Biochemist: The target is a peptidylprolyl isomerase from an unclassified Solibacillus.

Target sequence: MRRILFLGLLTLFLLTGCNSSTLSFSEIENVPKNVQSTINTDNTLQLIYKDENSYYVVFHSSGIVTGNVVFTDRTLTIQFEVQDEDKHPLKQHVYILERDPVQEMIAVTVNGKSTHFDNFTTGL

Starting nanobody, numbered sequentially along the chain: EVQLVESGGGLVQAGESLRLSCAASGSIAGFSMVGWYRQPPGKQREGVAAIFGDDTRVYAESVKGRFAISKANAKNTVYLQMNSLRPEDTAVYYCKVEYGKKEYWGQGTQVTVSS

The predicted pose of the binder on its target:
């Protein structure tokens, strides 16, 4: 009996080692306690470092918020669109941004206007 | 307790360069984050650049390609190299570090860019 099973197991390990490139930006409803403790309501925009693959992004707004992310020209741009600004109670929006581990610029826009994060933190 | 002292600010003309320094009273190798912030006249303080503990760097879009954050662990110093300065870069610049789930701020250094 040859080592066919051993070669099959080795091939399976090689196949399971393939990763796909990911870029995702999703709002979360249940914010972990350790993350919540680092959020400052005085900061409209906060970037929270999680690890080399991911960040939390916090946006406080009194409007209806839609968020997405695009990657062009080596810049990762977080895009918020806000409707009915000042017509709703101030709400905390928390997102997880996941990406490949690359040294990149991170930008943010609100209604197409470039803006700044008020704070960069860790806290994890 | 971490104490931070910024230096290197001043008055310059548009297009010139400045290098800001932030000297820490302790080893910066253990900091989970070091960063630069600025407060323009009459505006809220804003983030400029940060280095996280795994050397990941983040920049505000407004300084992209013009500013560079770095650190020299042997000197316990964080730097902000500011090139191609514009009048809009006029602000008080602050360094901040995070260590042991606490944040520490410097007192700030004034940068004024004339047109």
């Amino acid at each position: 009996m040859r080592r066919i099973l051993f070669l099959g197991l080795l091939t399976l390990f090689l196949l399971t080692g393939c990763n796909s490139s990911t870029l995702s930006f999703s709002e979360i409803e249940n914010v972990p306690k350790n993350v919540q403790s680092t959020i400052n309501t005085d900061n409209t925009l906060q970037l929270i470092y999680k690890d080399e693959n991911s960040y939390y992004v916090v946006f406080h707004s009194s409007g209806i918020v839609t968020g997405n992310v695009v990657f062009t020209d080596r810049t990762l741009t977080i895009q918020f669109e806000v409707q009915d600004e000042d017509k709703h109670p101030l709400k905390q929006h928390v997102y997880i941004l996941e990406r490949d581990p690359v040294q990149e610029m991170i930008a943010v826009t609100v209604n197409g206007k470039s803006t700044h994060f008020d704070n960069f933190t860790t806290g994890l | 307790e971490v104490q931070l002292v910024e230096s290197g600010g001043g008055l310059v003309q548009a297009g010139e360069s400045l290098r800001l320094s932030c000297a820490a009273s302790g080893s910066i190798a253990g900091f989970s984050m070091v960063g630069w912030y600025r407060q323009p006249p009459g505006k809220q303080r804003e983030g400029v650049a940060a280095i996280f503990g795994d050397d990941t760097r983040v920049y505000a879009e407004s300084v992209k390609g013009r500013f560079a954050i770095s650190k020299a662990n042997a000197k316990n110093t964080v730097y902000l190299q500011m090139n191609s300065l514009r009048p809009e870069d006029t602000a008080v610049y602050y360094c901040k570090v995070e260590y042991g789930k606490k944040e520490y701020w410097g007192q700030g250094t004034q940068v004024t860019v004339s047109s």

Structural biologist: All structures and outcomes here come from comparing computed models, not from measurements.

Biochemist: What do F52V and D55L do in the binder's CDR2?

Structural biologist: F52 rests against target Y49 and T122, while D55 has no steady partner. The pair is predicted to weaken binding. L55 reaches target P101 through E104, but V52 trades target T122 for Y55, and losing the aromatic ring may outweigh the gains.

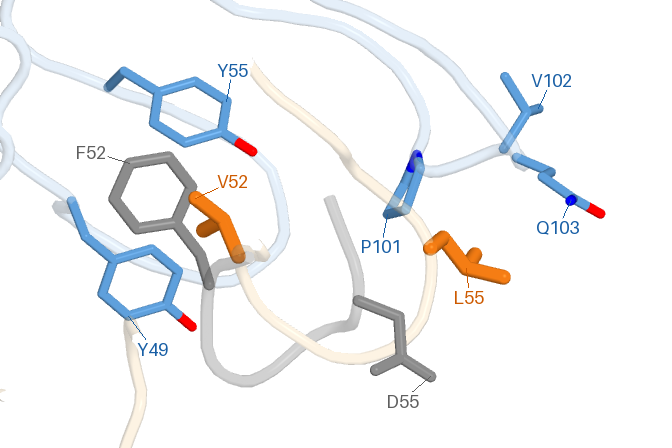
F52V and D55L (old side chains gray, overlaid on the new pose; new ones orange) with target Y49, Y55 and P101 to Q103 (blue). Here and below, any dashes link polar atoms that lie close in one sampled model; the description keeps to bonds found in a majority of the models.

Biochemist: And T56G with V58F?

Structural biologist: T56 touches target Y49, and V58 sits among target L47, Y55, I106 and F120. This step comes out behind in the prediction. G56 loses contact and F58 swaps target Y55 for F117; a looser loop or an oversized ring could be responsible.

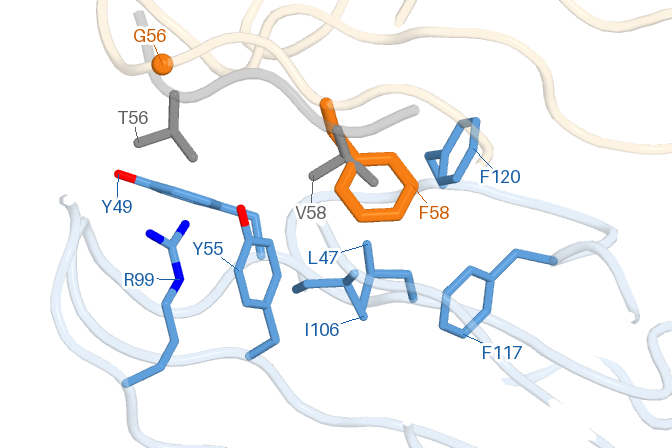
T56G and V58F with target L47, Y49, Y55, I106, F117 and F120.

Biochemist: What about K96L in CDR3?

Structural biologist: K96 hydrogen-bonds to target N119 and the backbone of F120. The mutant is predicted to bind far worse. Leucine makes no steady contact, probably because its side chain cannot donate hydrogen bonds.

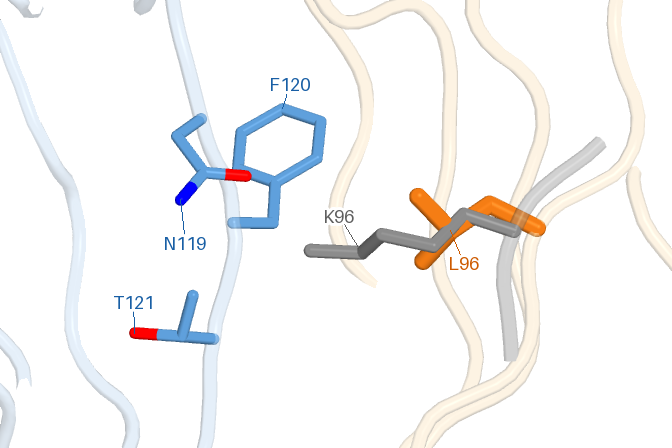
K96L with target N119, F120 and T121.

Biochemist: A50S together with E103L?

Structural biologist: A50 in CDR2 lies against target F120, and E103 in CDR3 grazes target N119. The combination is predicted to be very damaging. S50 keeps its contact, L103 has none, and binder M33 loses target F120 and T122. A hydroxyl may suit that hydrophobic spot poorly, though neither mutation is isolated.

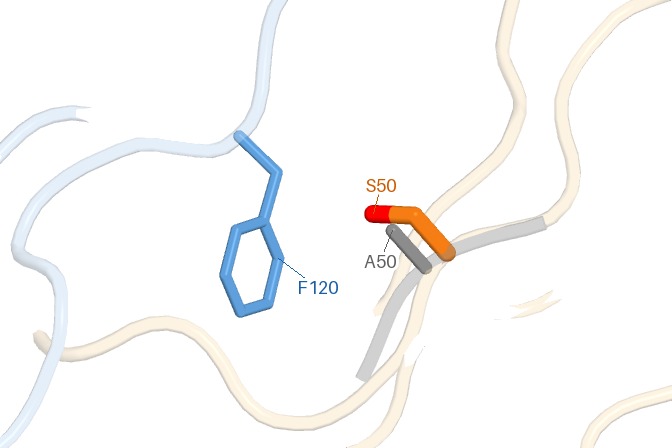
A50S with target F120.

Biochemist: How does F52V fare alongside S32N?

Structural biologist: S32 in CDR1 brushes target T122, which F52 contacts along with target Y49. This is expected to be a much weaker binder. N32 settles against T122, but V52 keeps only Y49, which binder D54 and T56 both lose. Again, valine may be too small.

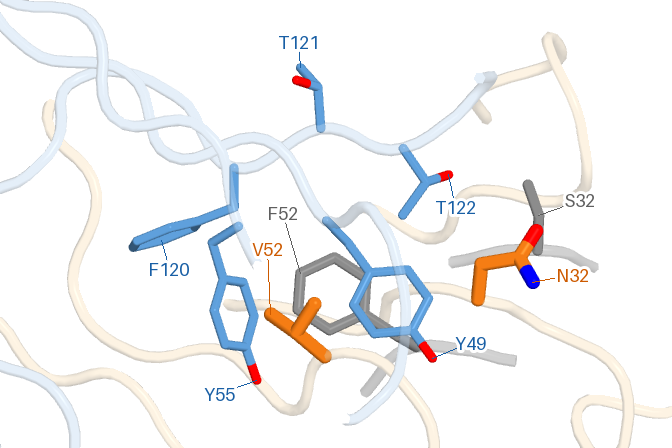
S32N and F52V with target Y49, Y55 and F120 to T122.

Biochemist: What happens with D54F and K96R?

Structural biologist: D54 hydrogen-bonds to target Y49, near the like charge of target E52, and K96 bonds to target N119 and F120. Predicted binding is about unchanged. F54 finds no steady partner, while R96 retains the bond to the F120 backbone, suggesting that arginine supplies a donor that leucine lacks.

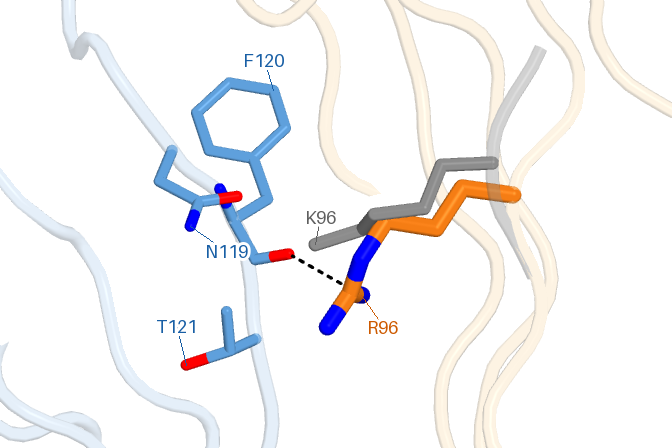
K96R with target N119, F120 and T121.

Biochemist: And K101S, further along CDR3?

Structural biologist: K101 only skims target L124. Serine is predicted to bind worse. It skims the same residue, so the contacts don't explain the loss.

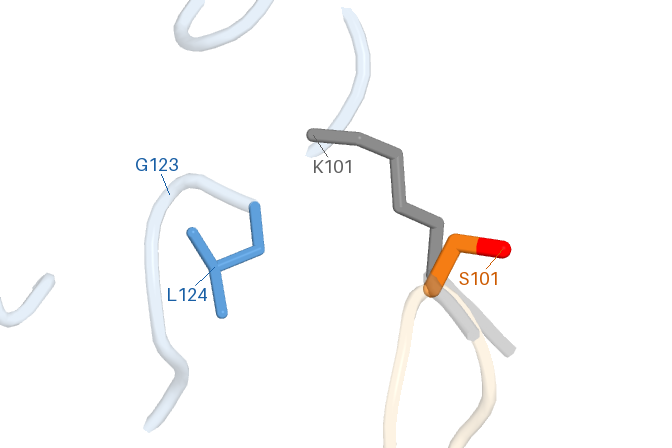
K101S with target G123 and L124.

Biochemist: What does Y59E do in CDR2?

Structural biologist: Y59 leans on target M105. The mutation is predicted to be tolerated, without a gain. Glutamate keeps that contact, so the ring seems dispensable.

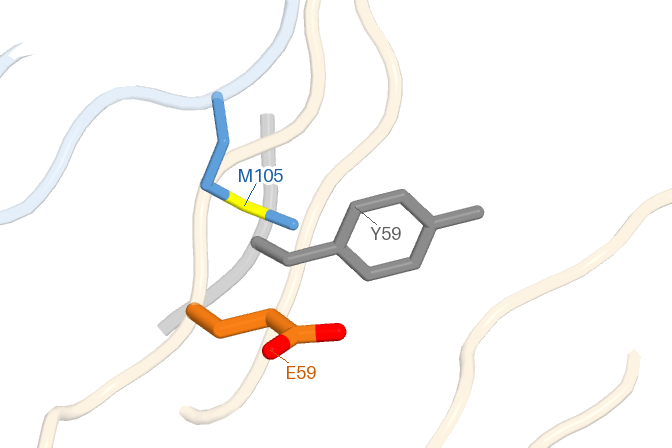
Y59E with target M105.

Biochemist: And nearby, R57Y?

Structural biologist: R57 lightly touches target Q103 and E104. Tyrosine comes out level in the prediction. Its backbone hydrogen-bonds to those of target E104 and I106, but binder D54 loses its bond to target Y49, and such changes may cancel out.

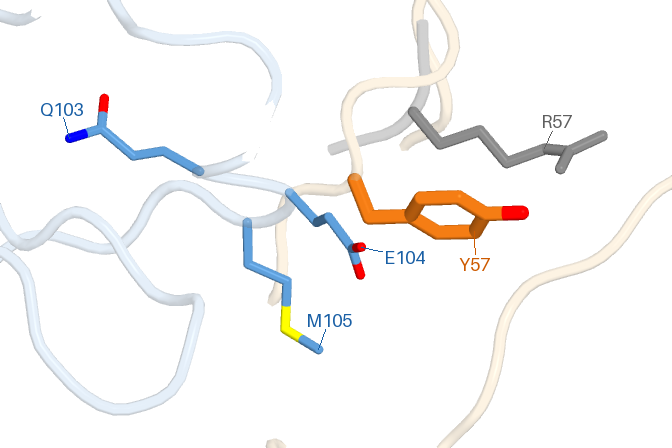
R57Y with target Q103, E104 and M105.

Biochemist: How about K101V?

Structural biologist: The lysine has just its glancing contact with target L124. Valine is predicted to weaken binding. It grazes target G123 instead, and may be too short to reach L124, though that is thin evidence.

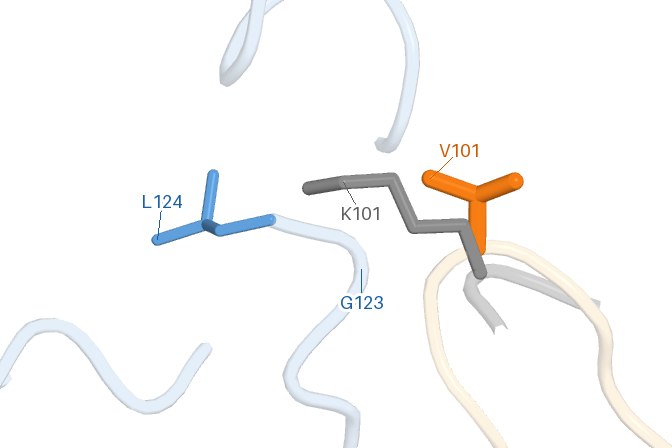
K101V with target G123 and L124.

Biochemist: F52L combined with R57P?

Structural biologist: F52 contacts target Y49 and T122, while R57 brushes target Q103 and E104. The prediction puts this pair behind the reference, our best design so far and still the starting one. L52 exchanges target T122 for Y55, and P57 only grazes E104. Either the missing ring or proline's lack of a backbone NH could matter.

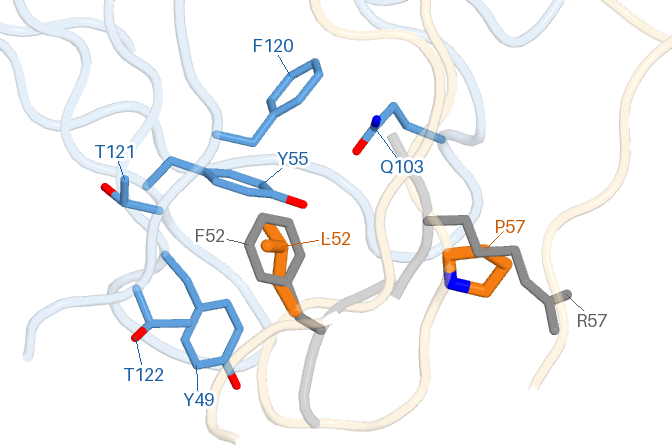
F52L and R57P with target Y49, Y55, Q103 and F120 to T122.

Biochemist: What about R57L alone?

Structural biologist: It replaces the same arginine, loosely touching target Q103 and E104. Leucine is predicted to strengthen binding, and this design becomes the reference. L57 pairs its backbone with target E104 and I106 and lays its side chain against M105. Binder S32 also gains a hydrogen bond to target T122, and F52 reaches target L47. Tyrosine makes these changes too, except for the M105 contact, so that hydrophobic fit is the likely advantage.

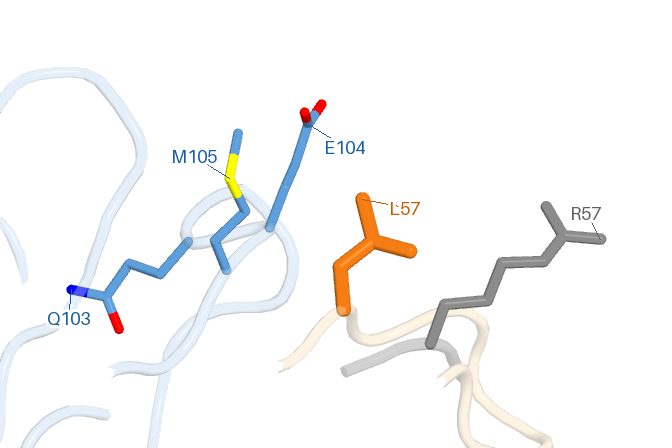
R57L with target Q103, E104 and M105.

Biochemist: With L57 in place, what does T56V do?

Structural biologist: T56 now hydrogen-bonds to target Y55 and R99 and nestles against them and I106. Valine is expected to give a weaker binder. The pose shifts, leaving V56 against target Y49 and E52. Since valine resembles threonine in shape, the missing hydroxyl is the probable cause.

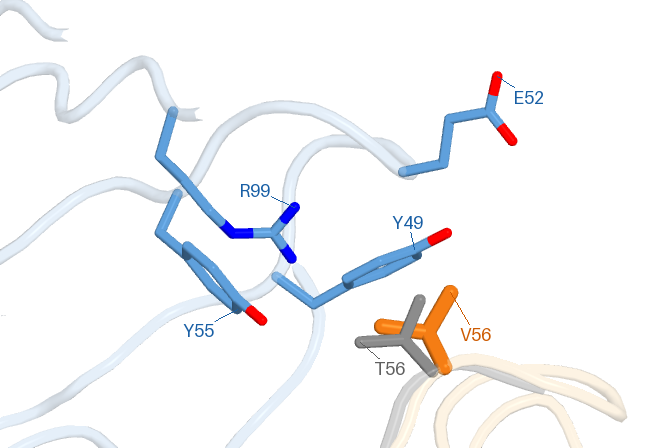
T56V, with the old binder overlaid on the new pose, and target Y49, E52, Y55 and R99.

Biochemist: And E98P in CDR3?

Structural biologist: E98 lies along target T121 and hydrogen-bonds to both the backbone and side chain of T122. Proline is predicted to weaken binding greatly. It hardly reaches T122, presumably because it cannot replace those bonds and constrains the binder's backbone.

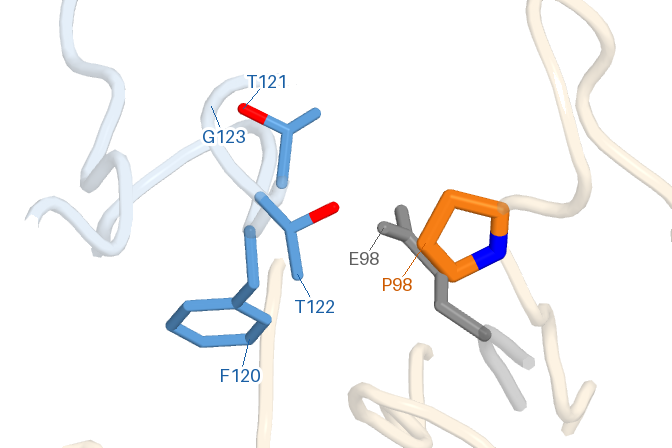
E98P with target F120 to G123.

Biochemist: What comes of S32A with T56M?

Structural biologist: Both old residues make hydrogen bonds, S32 to target T122 and T56 to target Y55 and R99. This step is predicted to be damaging. The pose shifts, A32 merely brushes T122, and M56 moves to target Y49, E52 and P101. Losing either hydroxyl could contribute, and T56V points the same way for position 56.

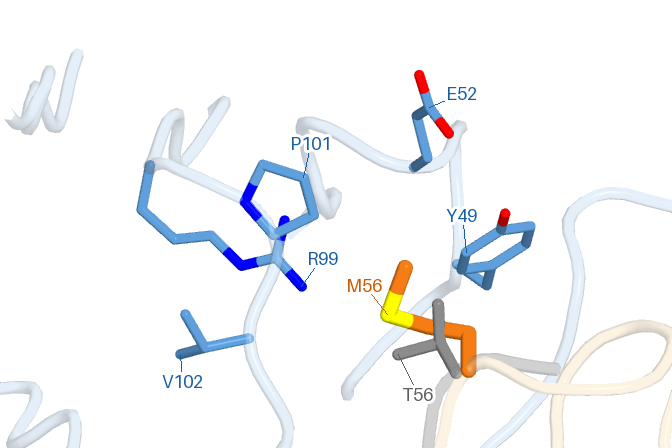
T56M, with the old binder overlaid on the new pose, and target Y49, E52, R99 and P101.

Biochemist: And M33V with G53I?

Structural biologist: M33 in CDR1 touches target F120 and T122, while G53 in CDR2 has no steady contact. The pair comes out ahead in the prediction, and both mutations join L57 in the reference. V33 sits against target F120 and T121, and I53 reaches target Y49. Added hydrophobic contact may outweigh losses such as binder S32's hydrogen bond to T122, but neither mutation can be credited alone.

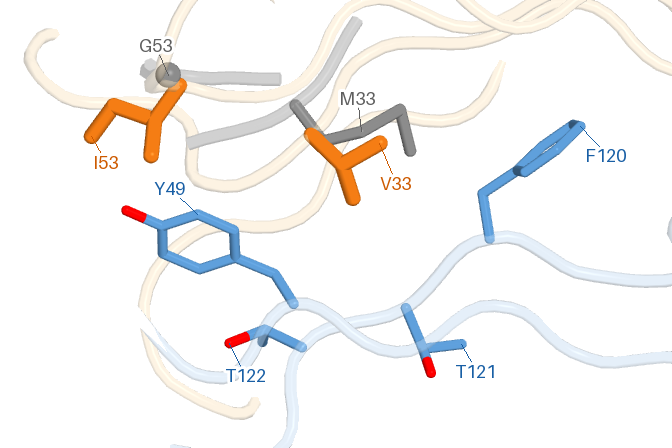
M33V and G53I with target Y49 and F120 to T122.

Biochemist: What does K101W do?

Structural biologist: In this reference, K101 rests against target L124. Tryptophan is predicted to bind about equally well, so lysine stays. W101 keeps that contact, hinting that reach, which serine and valine lack, matters more than charge, although those were compared in the starting design.

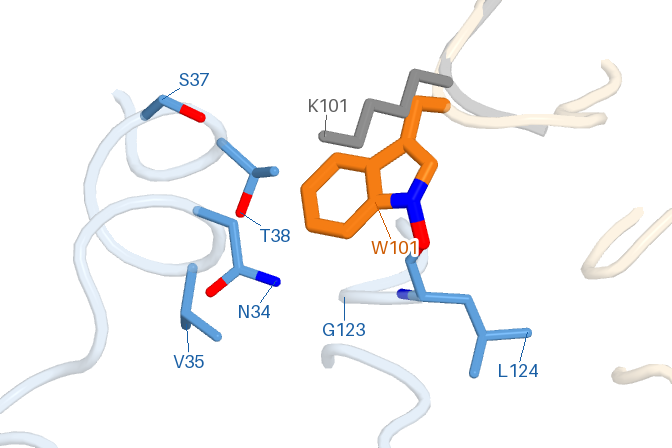
K101W with target N34, V35, S37, T38, G123 and L124.

Biochemist: Which design is best overall?

Structural biologist: The one carrying M33V, G53I and R57L. It is predicted to bind far better than the start, with a confidently modelled interface.

Its sequence: EVQLVESGGGLVQAGESLRLSCAASGSIAGFSVVGWYRQPPGKQREGVAAIFIDDTLVYAESVKGRFAISKANAKNTVYLQMNSLRPEDTAVYYCKVEYGKKEYWGQGTQVTVSS

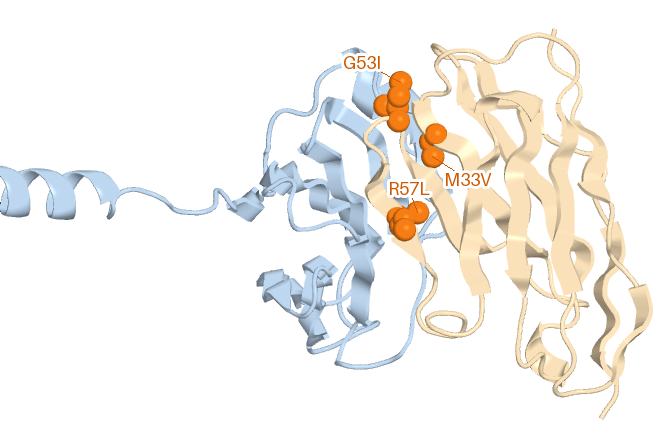
The final complex, with the target pale blue, the binder pale orange, and M33V, G53I and R57L as orange spheres.

Biochemist: So what does this target want from a binder?

Structural biologist: The predictions favor hydrogen-bonding partners along the target strand from N119 to T122, supplied by binder Y37, K96 and E98. They also favor hydrophobic cover for target F120 and Y49, from binder V33, A50, F52, I53 and V58. At binder position 57, leucine combines backbone pairing with contact to target M105, and at 56 a small hydroxyl side chain suits target Y55 and R99. Binder position 59 accepts glutamate, and 101 seems to prefer a long side chain.

Above all, the predictions argue against removing the binder's hydrogen-bonding groups at 96 and 98, and also against nonpolar replacements at 56. Shrinking F52 or making A50 polar looks risky too, though that evidence comes only from paired mutations.